# Fitting a minibinder to methylmalonyl-CoA epimerase

How do you hold on to a surface that offers so little to bury? Our site, on methylmalonyl-CoA epimerase from Actinomycetes, mixes exposed backbone, charged side chains and a few nonpolar spots. A binder must cover those spots while replacing the hydrogen bonds that polar groups make with water.

Here is the target: MPLLALDHVAVAVTNLDEALAHYREVWELEPAHVERVVDQGVDEAMLELAGSSLQLIAPSSPESTVASFLDKRGPGLHHVAYAVADLEAMLAHLRKRGVALIDEQPRVGGGGTRIAFVHPSANGGLLVELVERR

And here is our starting minibinder, 82 residues long: PTARERKYEKAIRIYEELLRILRRLLEEVKKAIKEAKGDKKKEEELEEAARRTQAKILRAEYYKDEAEGALRRARRRRRAAQ

Every structure and outcome we discuss is computed, with the interface judged from a model rather than measured.

The binder's second helix runs from the target's loop around A100 and I102 to its P62–K72 stretch, while the first helix reaches target E63. Each mutant is built on, and compared with, the best design so far, which we call the template.

## The two ends of the site

Our first mutant, R51W/A70Y/R73Q, has far lower predicted affinity than the template. Binder R51 and A70 only graze the target, but R73 hydrogen-bonds to target S68 and the P62 backbone and forms a salt bridge with D71. Glutamine lacks that charge and reach, and the new rings may crowd their neighbors. The model cannot place this mutant reliably, so these are inferences, and we keep the template.

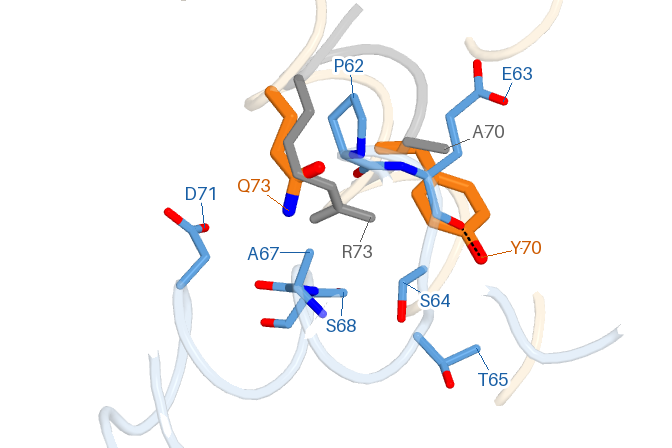
R73Q and A70Y near target P62, S68 and D71, with old side chains gray, new ones orange and target residues blue. The close-ups each come from a single predicted structure, whose polar contacts are dashed; some don't hold up in repeat predictions, and the text doesn't count them.

With R4K, R59E and R73K in place, predicted binding is far weaker. Binder R4 pairs with target E63, and R59 hydrogen-bonds to the target's I102 backbone while lying against E104. Lysine keeps arginine's charge but not its flat array of donors, and glutamate may repel E104. No dependable complex emerges to separate these effects.

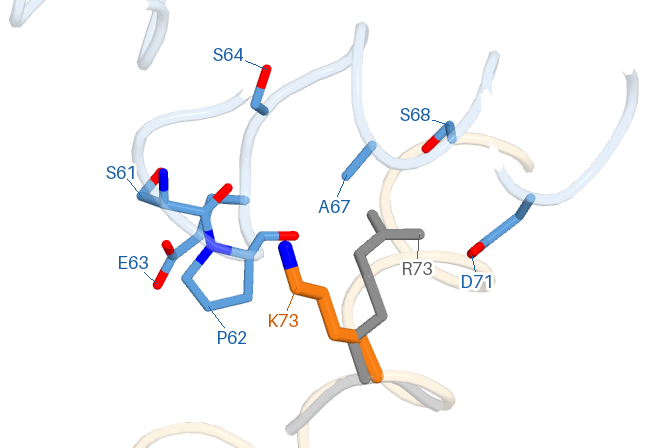
R73K, laid onto the template's pose, near target P62, S68 and D71.

## Around the target's A100 and I102

The L58E/Y62F/R77Y mutant shows much poorer modelled binding. In the template, binder L58 rests on target A100 and H119, Y62 on I102, and R77 on P62. Pressing a carboxylate against alanine is plausibly costly, but with the mutant's position uncertain, we cannot acquit either ring.

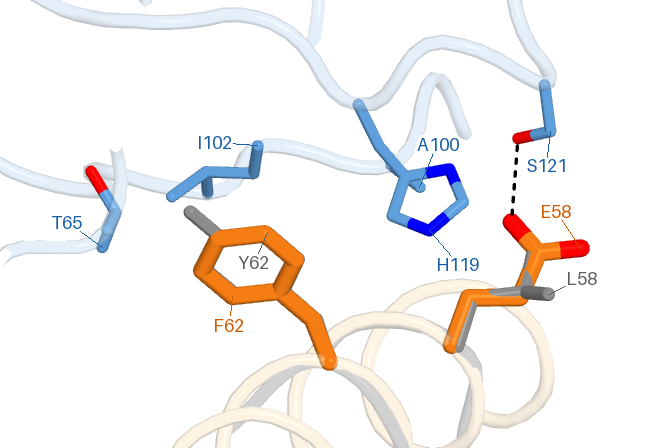
L58E and Y62F near target A100, I102 and H119.

Per the model, R4D/E48R/Y62K probably lowers affinity sharply. On the binder, aspartate replaces the positive partner of target E63, and lysine replaces the ring covering target I102. Position 48 only brushes target K96, though arginine brings like charges together there. Any of these could explain why no convincing arrangement appears.

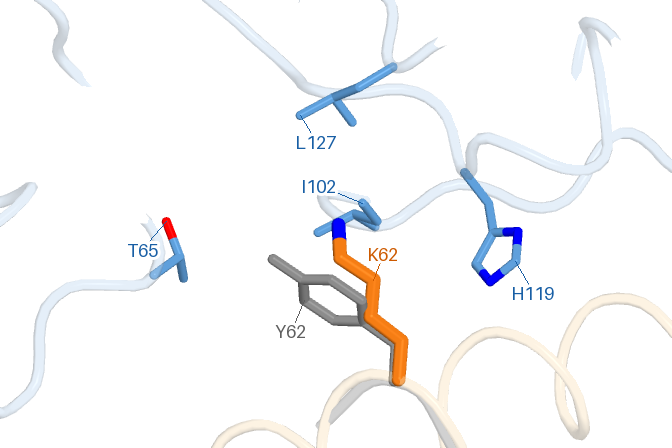
Y62K, laid onto the template's pose, near target T65, I102 and H119.

The L58N/R59N/E66T mutant is expected to lose much of its affinity, and its placement is unresolved. Binder E66 normally lies against target T65 and hydrogen-bonds to S68, which threonine may be too short to reach. Meanwhile, asparagine at 58 offers target A100 a polar amide in place of leucine's hydrocarbon.

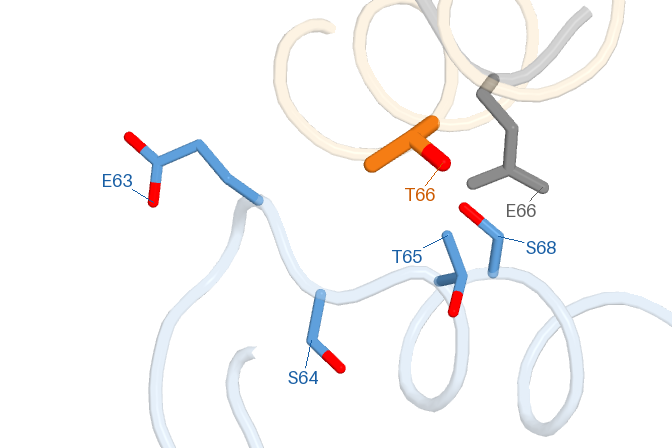
E66T near target E63, T65 and S68.

For A55S/R59I/K64E, computed affinity is again far lower, without a trustworthy structure. Binder A55 sits against target A100, where a hydroxyl may be unwelcome, and K64 has no lasting contact. Isoleucine at 59 has no side-chain donor for the target's I102 backbone, which could leave that group unsatisfied.

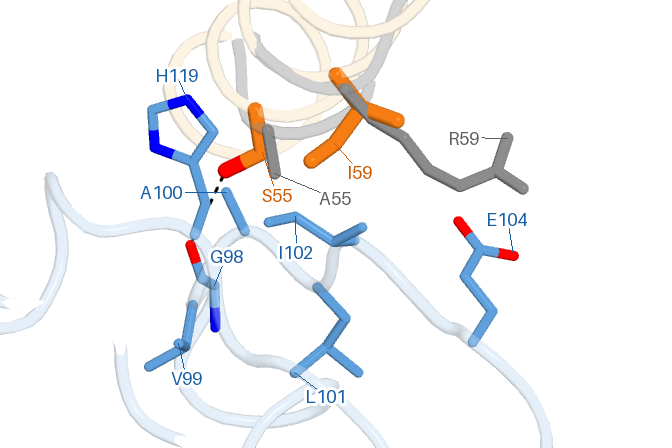
R59I and A55S near target A100, L101, I102 and E104.

With E48L, R59E and E66D in place, modelled binding is much weaker, and the binder finds no clear seat. Position 48 is peripheral, so suspicion falls on the others: another acid facing target E104, and a shorter side chain reaching for target S68.

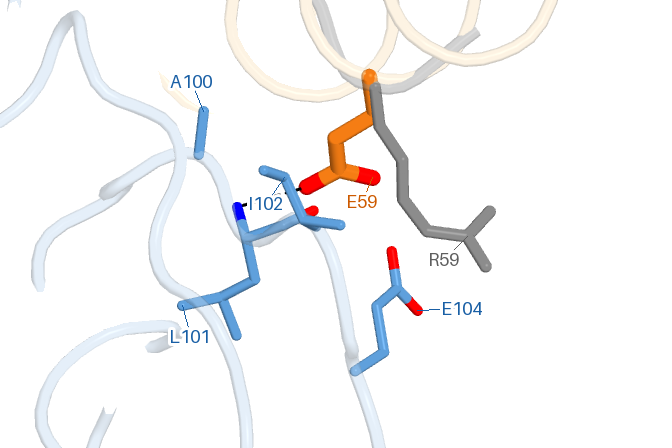
R59E near target L101, I102 and E104.

## The target's P62 to K72 stretch

The Y8K/R73F/R77I mutant shows poorer predicted binding, and here we can inspect a complex. Binder K8 hardly reaches target E63, losing tyrosine's hydrogen bond, and I77 lets go of target P62. F73 still covers target P62 and A67, but makes none of arginine's polar bonds.

The binder shifts, and its E66 loses the bond to target S68. Binder R72 picks up the salt bridge to target D71, while L58 and Y62 gain contacts with target H119, apparently without making up the loss.

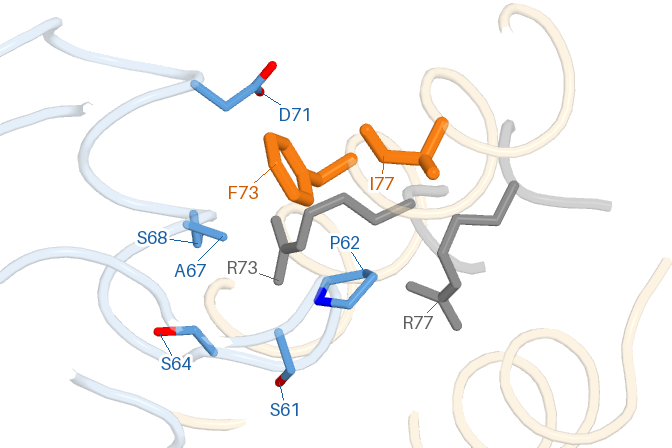
R73F and R77I near target P62, A67, S68 and D71.

## The target's backbone at L101 and I102

Per the model, R59N/Y63K/E66Q probably leaves affinity about where it was. Binder N59 gives up contact with target E104 but hydrogen-bonds to the backbone of both L101 and I102. K63 preserves tyrosine's bond to that I102 backbone, and Q66 retains the contacts with target T65 and S68.

Notice that different side chains can do the same job. R59N is tolerable in this company, which points toward L58N or E66T in the earlier asparagine mutant. With no gain, the template stays.

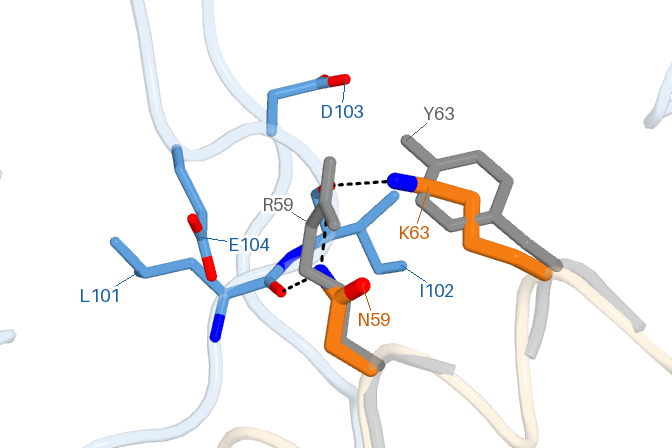
R59N and Y63K near target L101, I102 and E104.

The R51T/R59K/Y62F mutant is predicted to lose a great deal of affinity. Binder R51 merely skims target R97 and G98, K59 could still donate a hydrogen bond, and F62 keeps the ring that covers target I102. The template's contacts do not explain so large a drop, and the mutant yields no reliable ones.

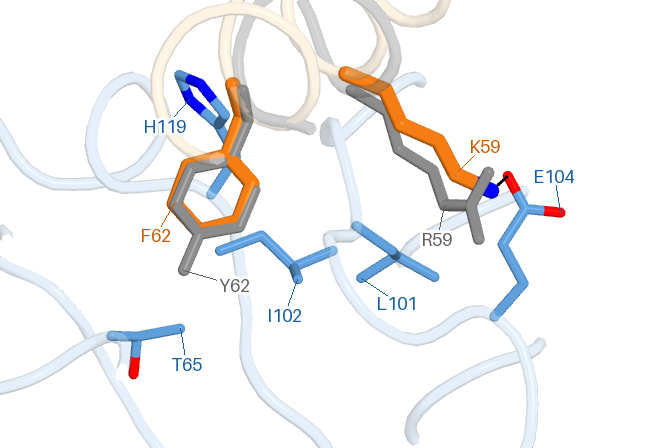
R59K and Y62F near target L101, I102, E104 and H119.

## Beside the target's H119

Mutant L58Y/Y63F/A70V has higher predicted affinity than the template. Binder Y58 keeps leucine's contacts with target A100 and H119, extends to S121, and adds a backbone hydrogen bond with H119. F63 trades its hydrogen bond for nonpolar contact with target I102. V70 leans on target E63, where alanine only grazed P62, and binder R59 gains a bond to the target's L101 backbone.

Broader coverage is a reasonable explanation, though no single swap can take the credit. All three enter the new template.

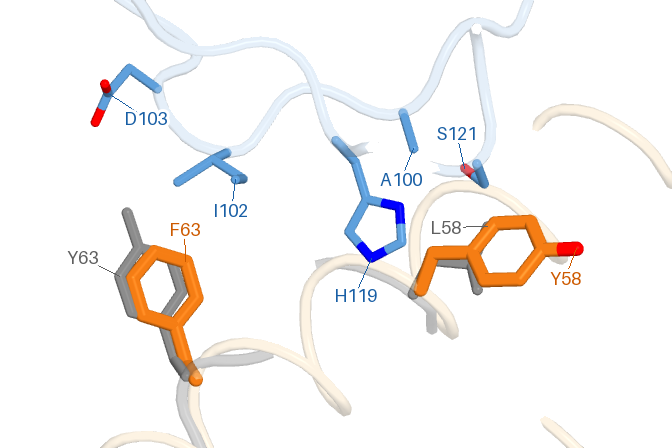
L58Y and Y63F near target A100, I102, H119 and S121.

With E48H, Y58T and Y62H in place, computed binding is far weaker than for this template, and the complex is ill-defined. Binder position 48 scarcely meets target K96. Threonine, however, is unlikely to span target A100, H119 and S121 as tyrosine does, and histidine offers target I102 a smaller, more polar ring.

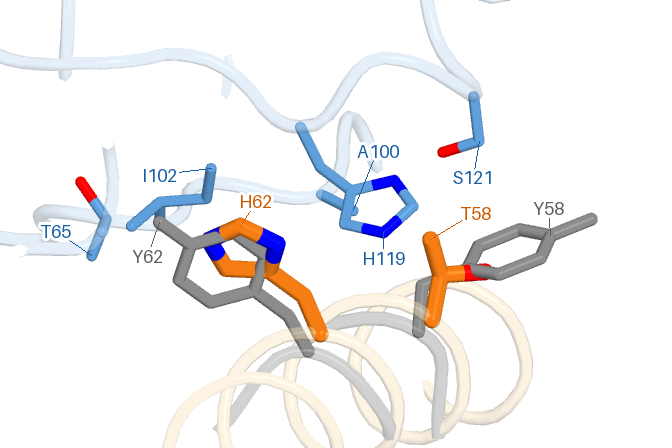
Y58T and Y62H, laid onto the template's pose, near target A100, I102, H119 and S121.

## Charged partners across the interface

The D65Q/V70H/R77V mutant shows much poorer predicted binding. Neutralizing binder D65 removes the charge that pairs with target K72. Histidine may crowd the space where V70 meets target E63, and valine may fall short of target P62. Without a credible structure, these remain possibilities.

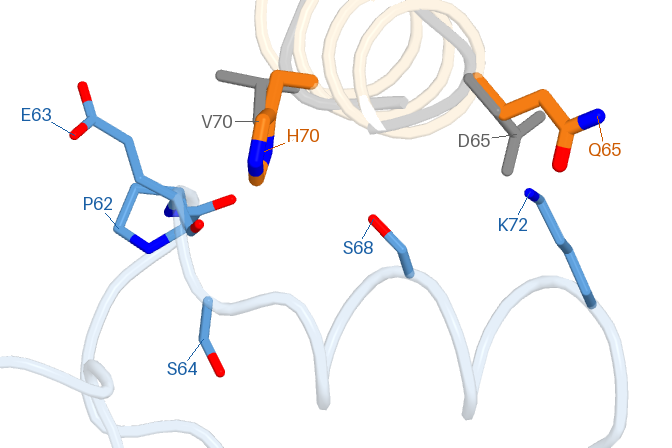
V70H and D65Q near target P62, E63 and K72.

Per the model, R4W/R59H/R73K probably cuts affinity severely, leaving the binding geometry in doubt. Binder W4 cannot form a salt bridge with target E63, and H59 may miss the target backbone at L101 and I102. K73 would struggle to serve target P62, S68 and D71 together as arginine does.

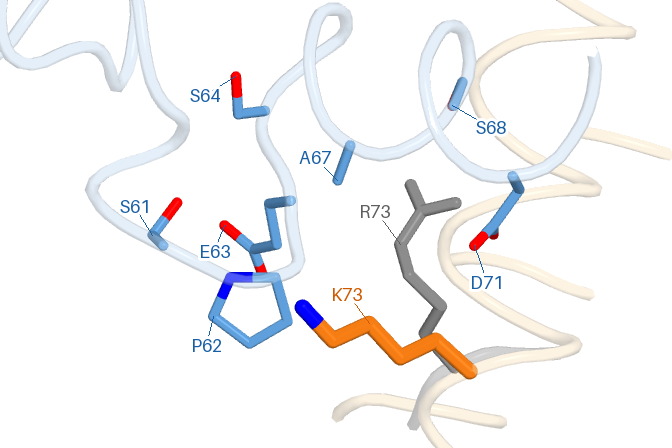
R73K, laid onto the template's pose, near target P62, A67, S68 and D71.

The R4I/R59F/Y62I mutant is expected to lose affinity heavily, with no settled orientation. These binder swaps remove the charge facing target E63, the donor to the target's L101–I102 backbone, and the ring over I102. Extra hydrophobicity seems a poor substitute for matched chemistry.

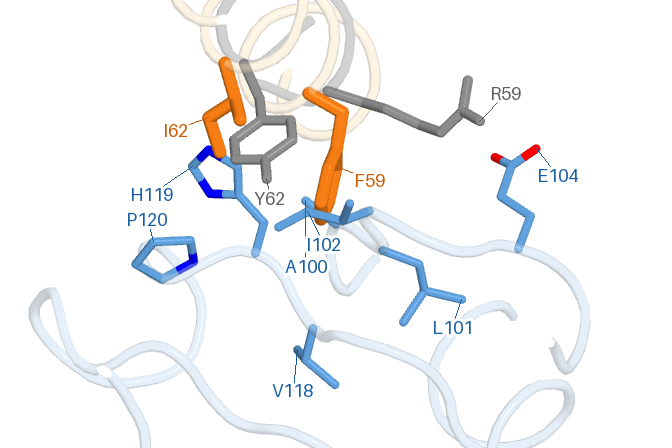
R59F and Y62I, laid onto the template's pose, near target L101, I102 and E104.

## The rims at R95 and P62

Mutant E48L/R52Q/E66H has higher modelled affinity. Binder H66 stays against target T65 but exchanges the bond to S68 for one to the E63 backbone. L48 brushes target K96 through G98, and Q52, previously without steady contact, lightly meets R95, K96 and G98. Binder R59 loses its bond to target L101.

Removing an arginine beside this basic rim may ease repulsion, but the contributions are entangled. E48L also appeared with R59E and E66D, making those partners likelier causes of that predicted loss. We carry all three swaps into the template.

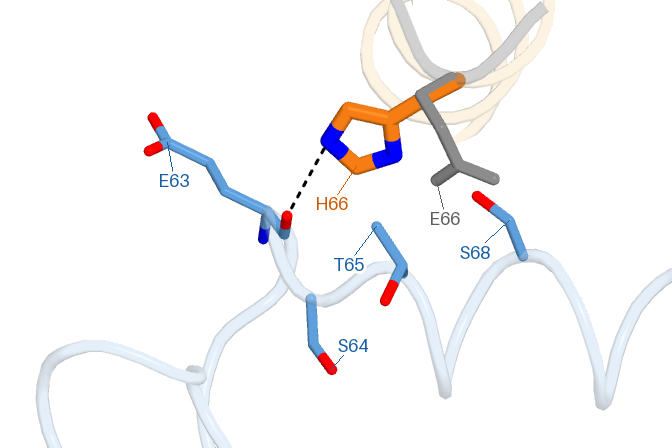
E66H near target E63, T65 and S68.

With K10R, E35A and A74L in place, predicted binding is stronger than for the updated template. Binder positions 10 and 35, on the first helix, have no persistent target contact before or after. Leucine at 74 reaches target P62, which alanine did not, and binder R59 now rests against target L101. Covering proline's nonpolar ring is the most direct explanation, although L74 is never tested alone. All three swaps are kept.

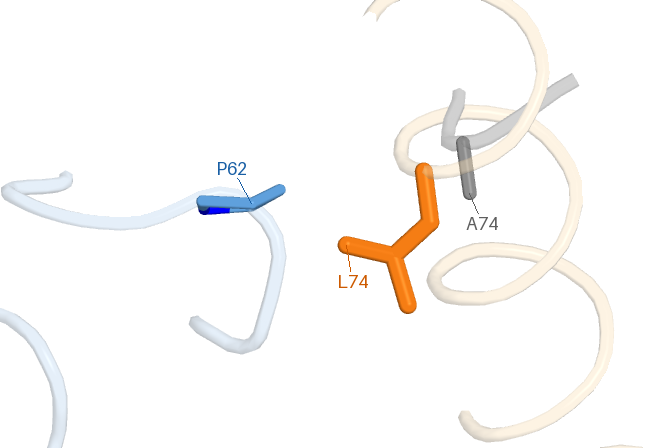
A74L beside target P62.

## What this target asks of a binder

That mutant is the best overall, with a confidently modelled interface and far better predicted binding than the start: PTARERKYERAIRIYEELLRILRRLLEEVKKAIKAAKGDKKKEEELELAARQTQAKIYRAEYFKDHAEGVLRRLRRRRRAAQ

It carries K10R, E35A, E48L, R52Q, L58Y, Y63F, E66H, A70V and A74L. In this complex, binder L48 rests on target R97, and Q52 hydrogen-bonds to the target's R95 backbone.

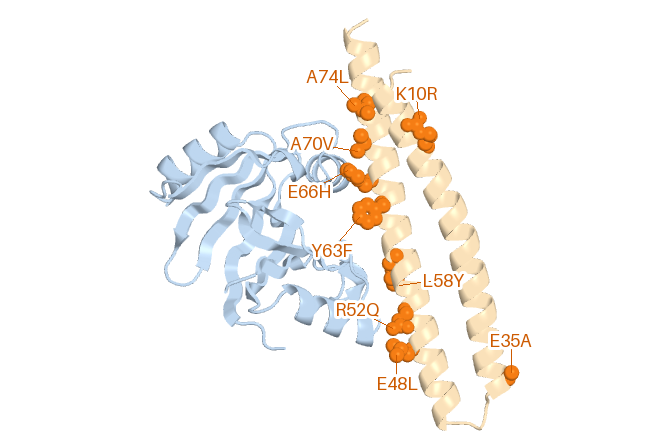
The whole final complex, with the target pale blue, the binder pale orange and side chains that differ from the start as orange spheres.

The predictions favor broad cover over the target's A100, I102 and H119: a small alanine at binder position 55, with aromatic rings at 58, 62 and 63. Position 59 appears to need a well-placed donor for the target backbone, supplied by arginine or, in one combination, asparagine.

At the other end, they favor binder R73 for target P62, S68 and D71, with L74 and R77 also covering the proline. Binder R4, Y8, H66 and a compact V70 surround target E63, while D65 pairs with target K72.

They discourage acidic or short polar residues at binder position 58, acidic or purely hydrophobic ones at 59, and shortening 66 to threonine or aspartate. Every mutant replacing binder R4, Y62, R73 or R77 has poorer predicted binding, even with conservative substitutions. Because swaps always come in groups, treat these as patterns across mutants, with each residue's share still uncertain.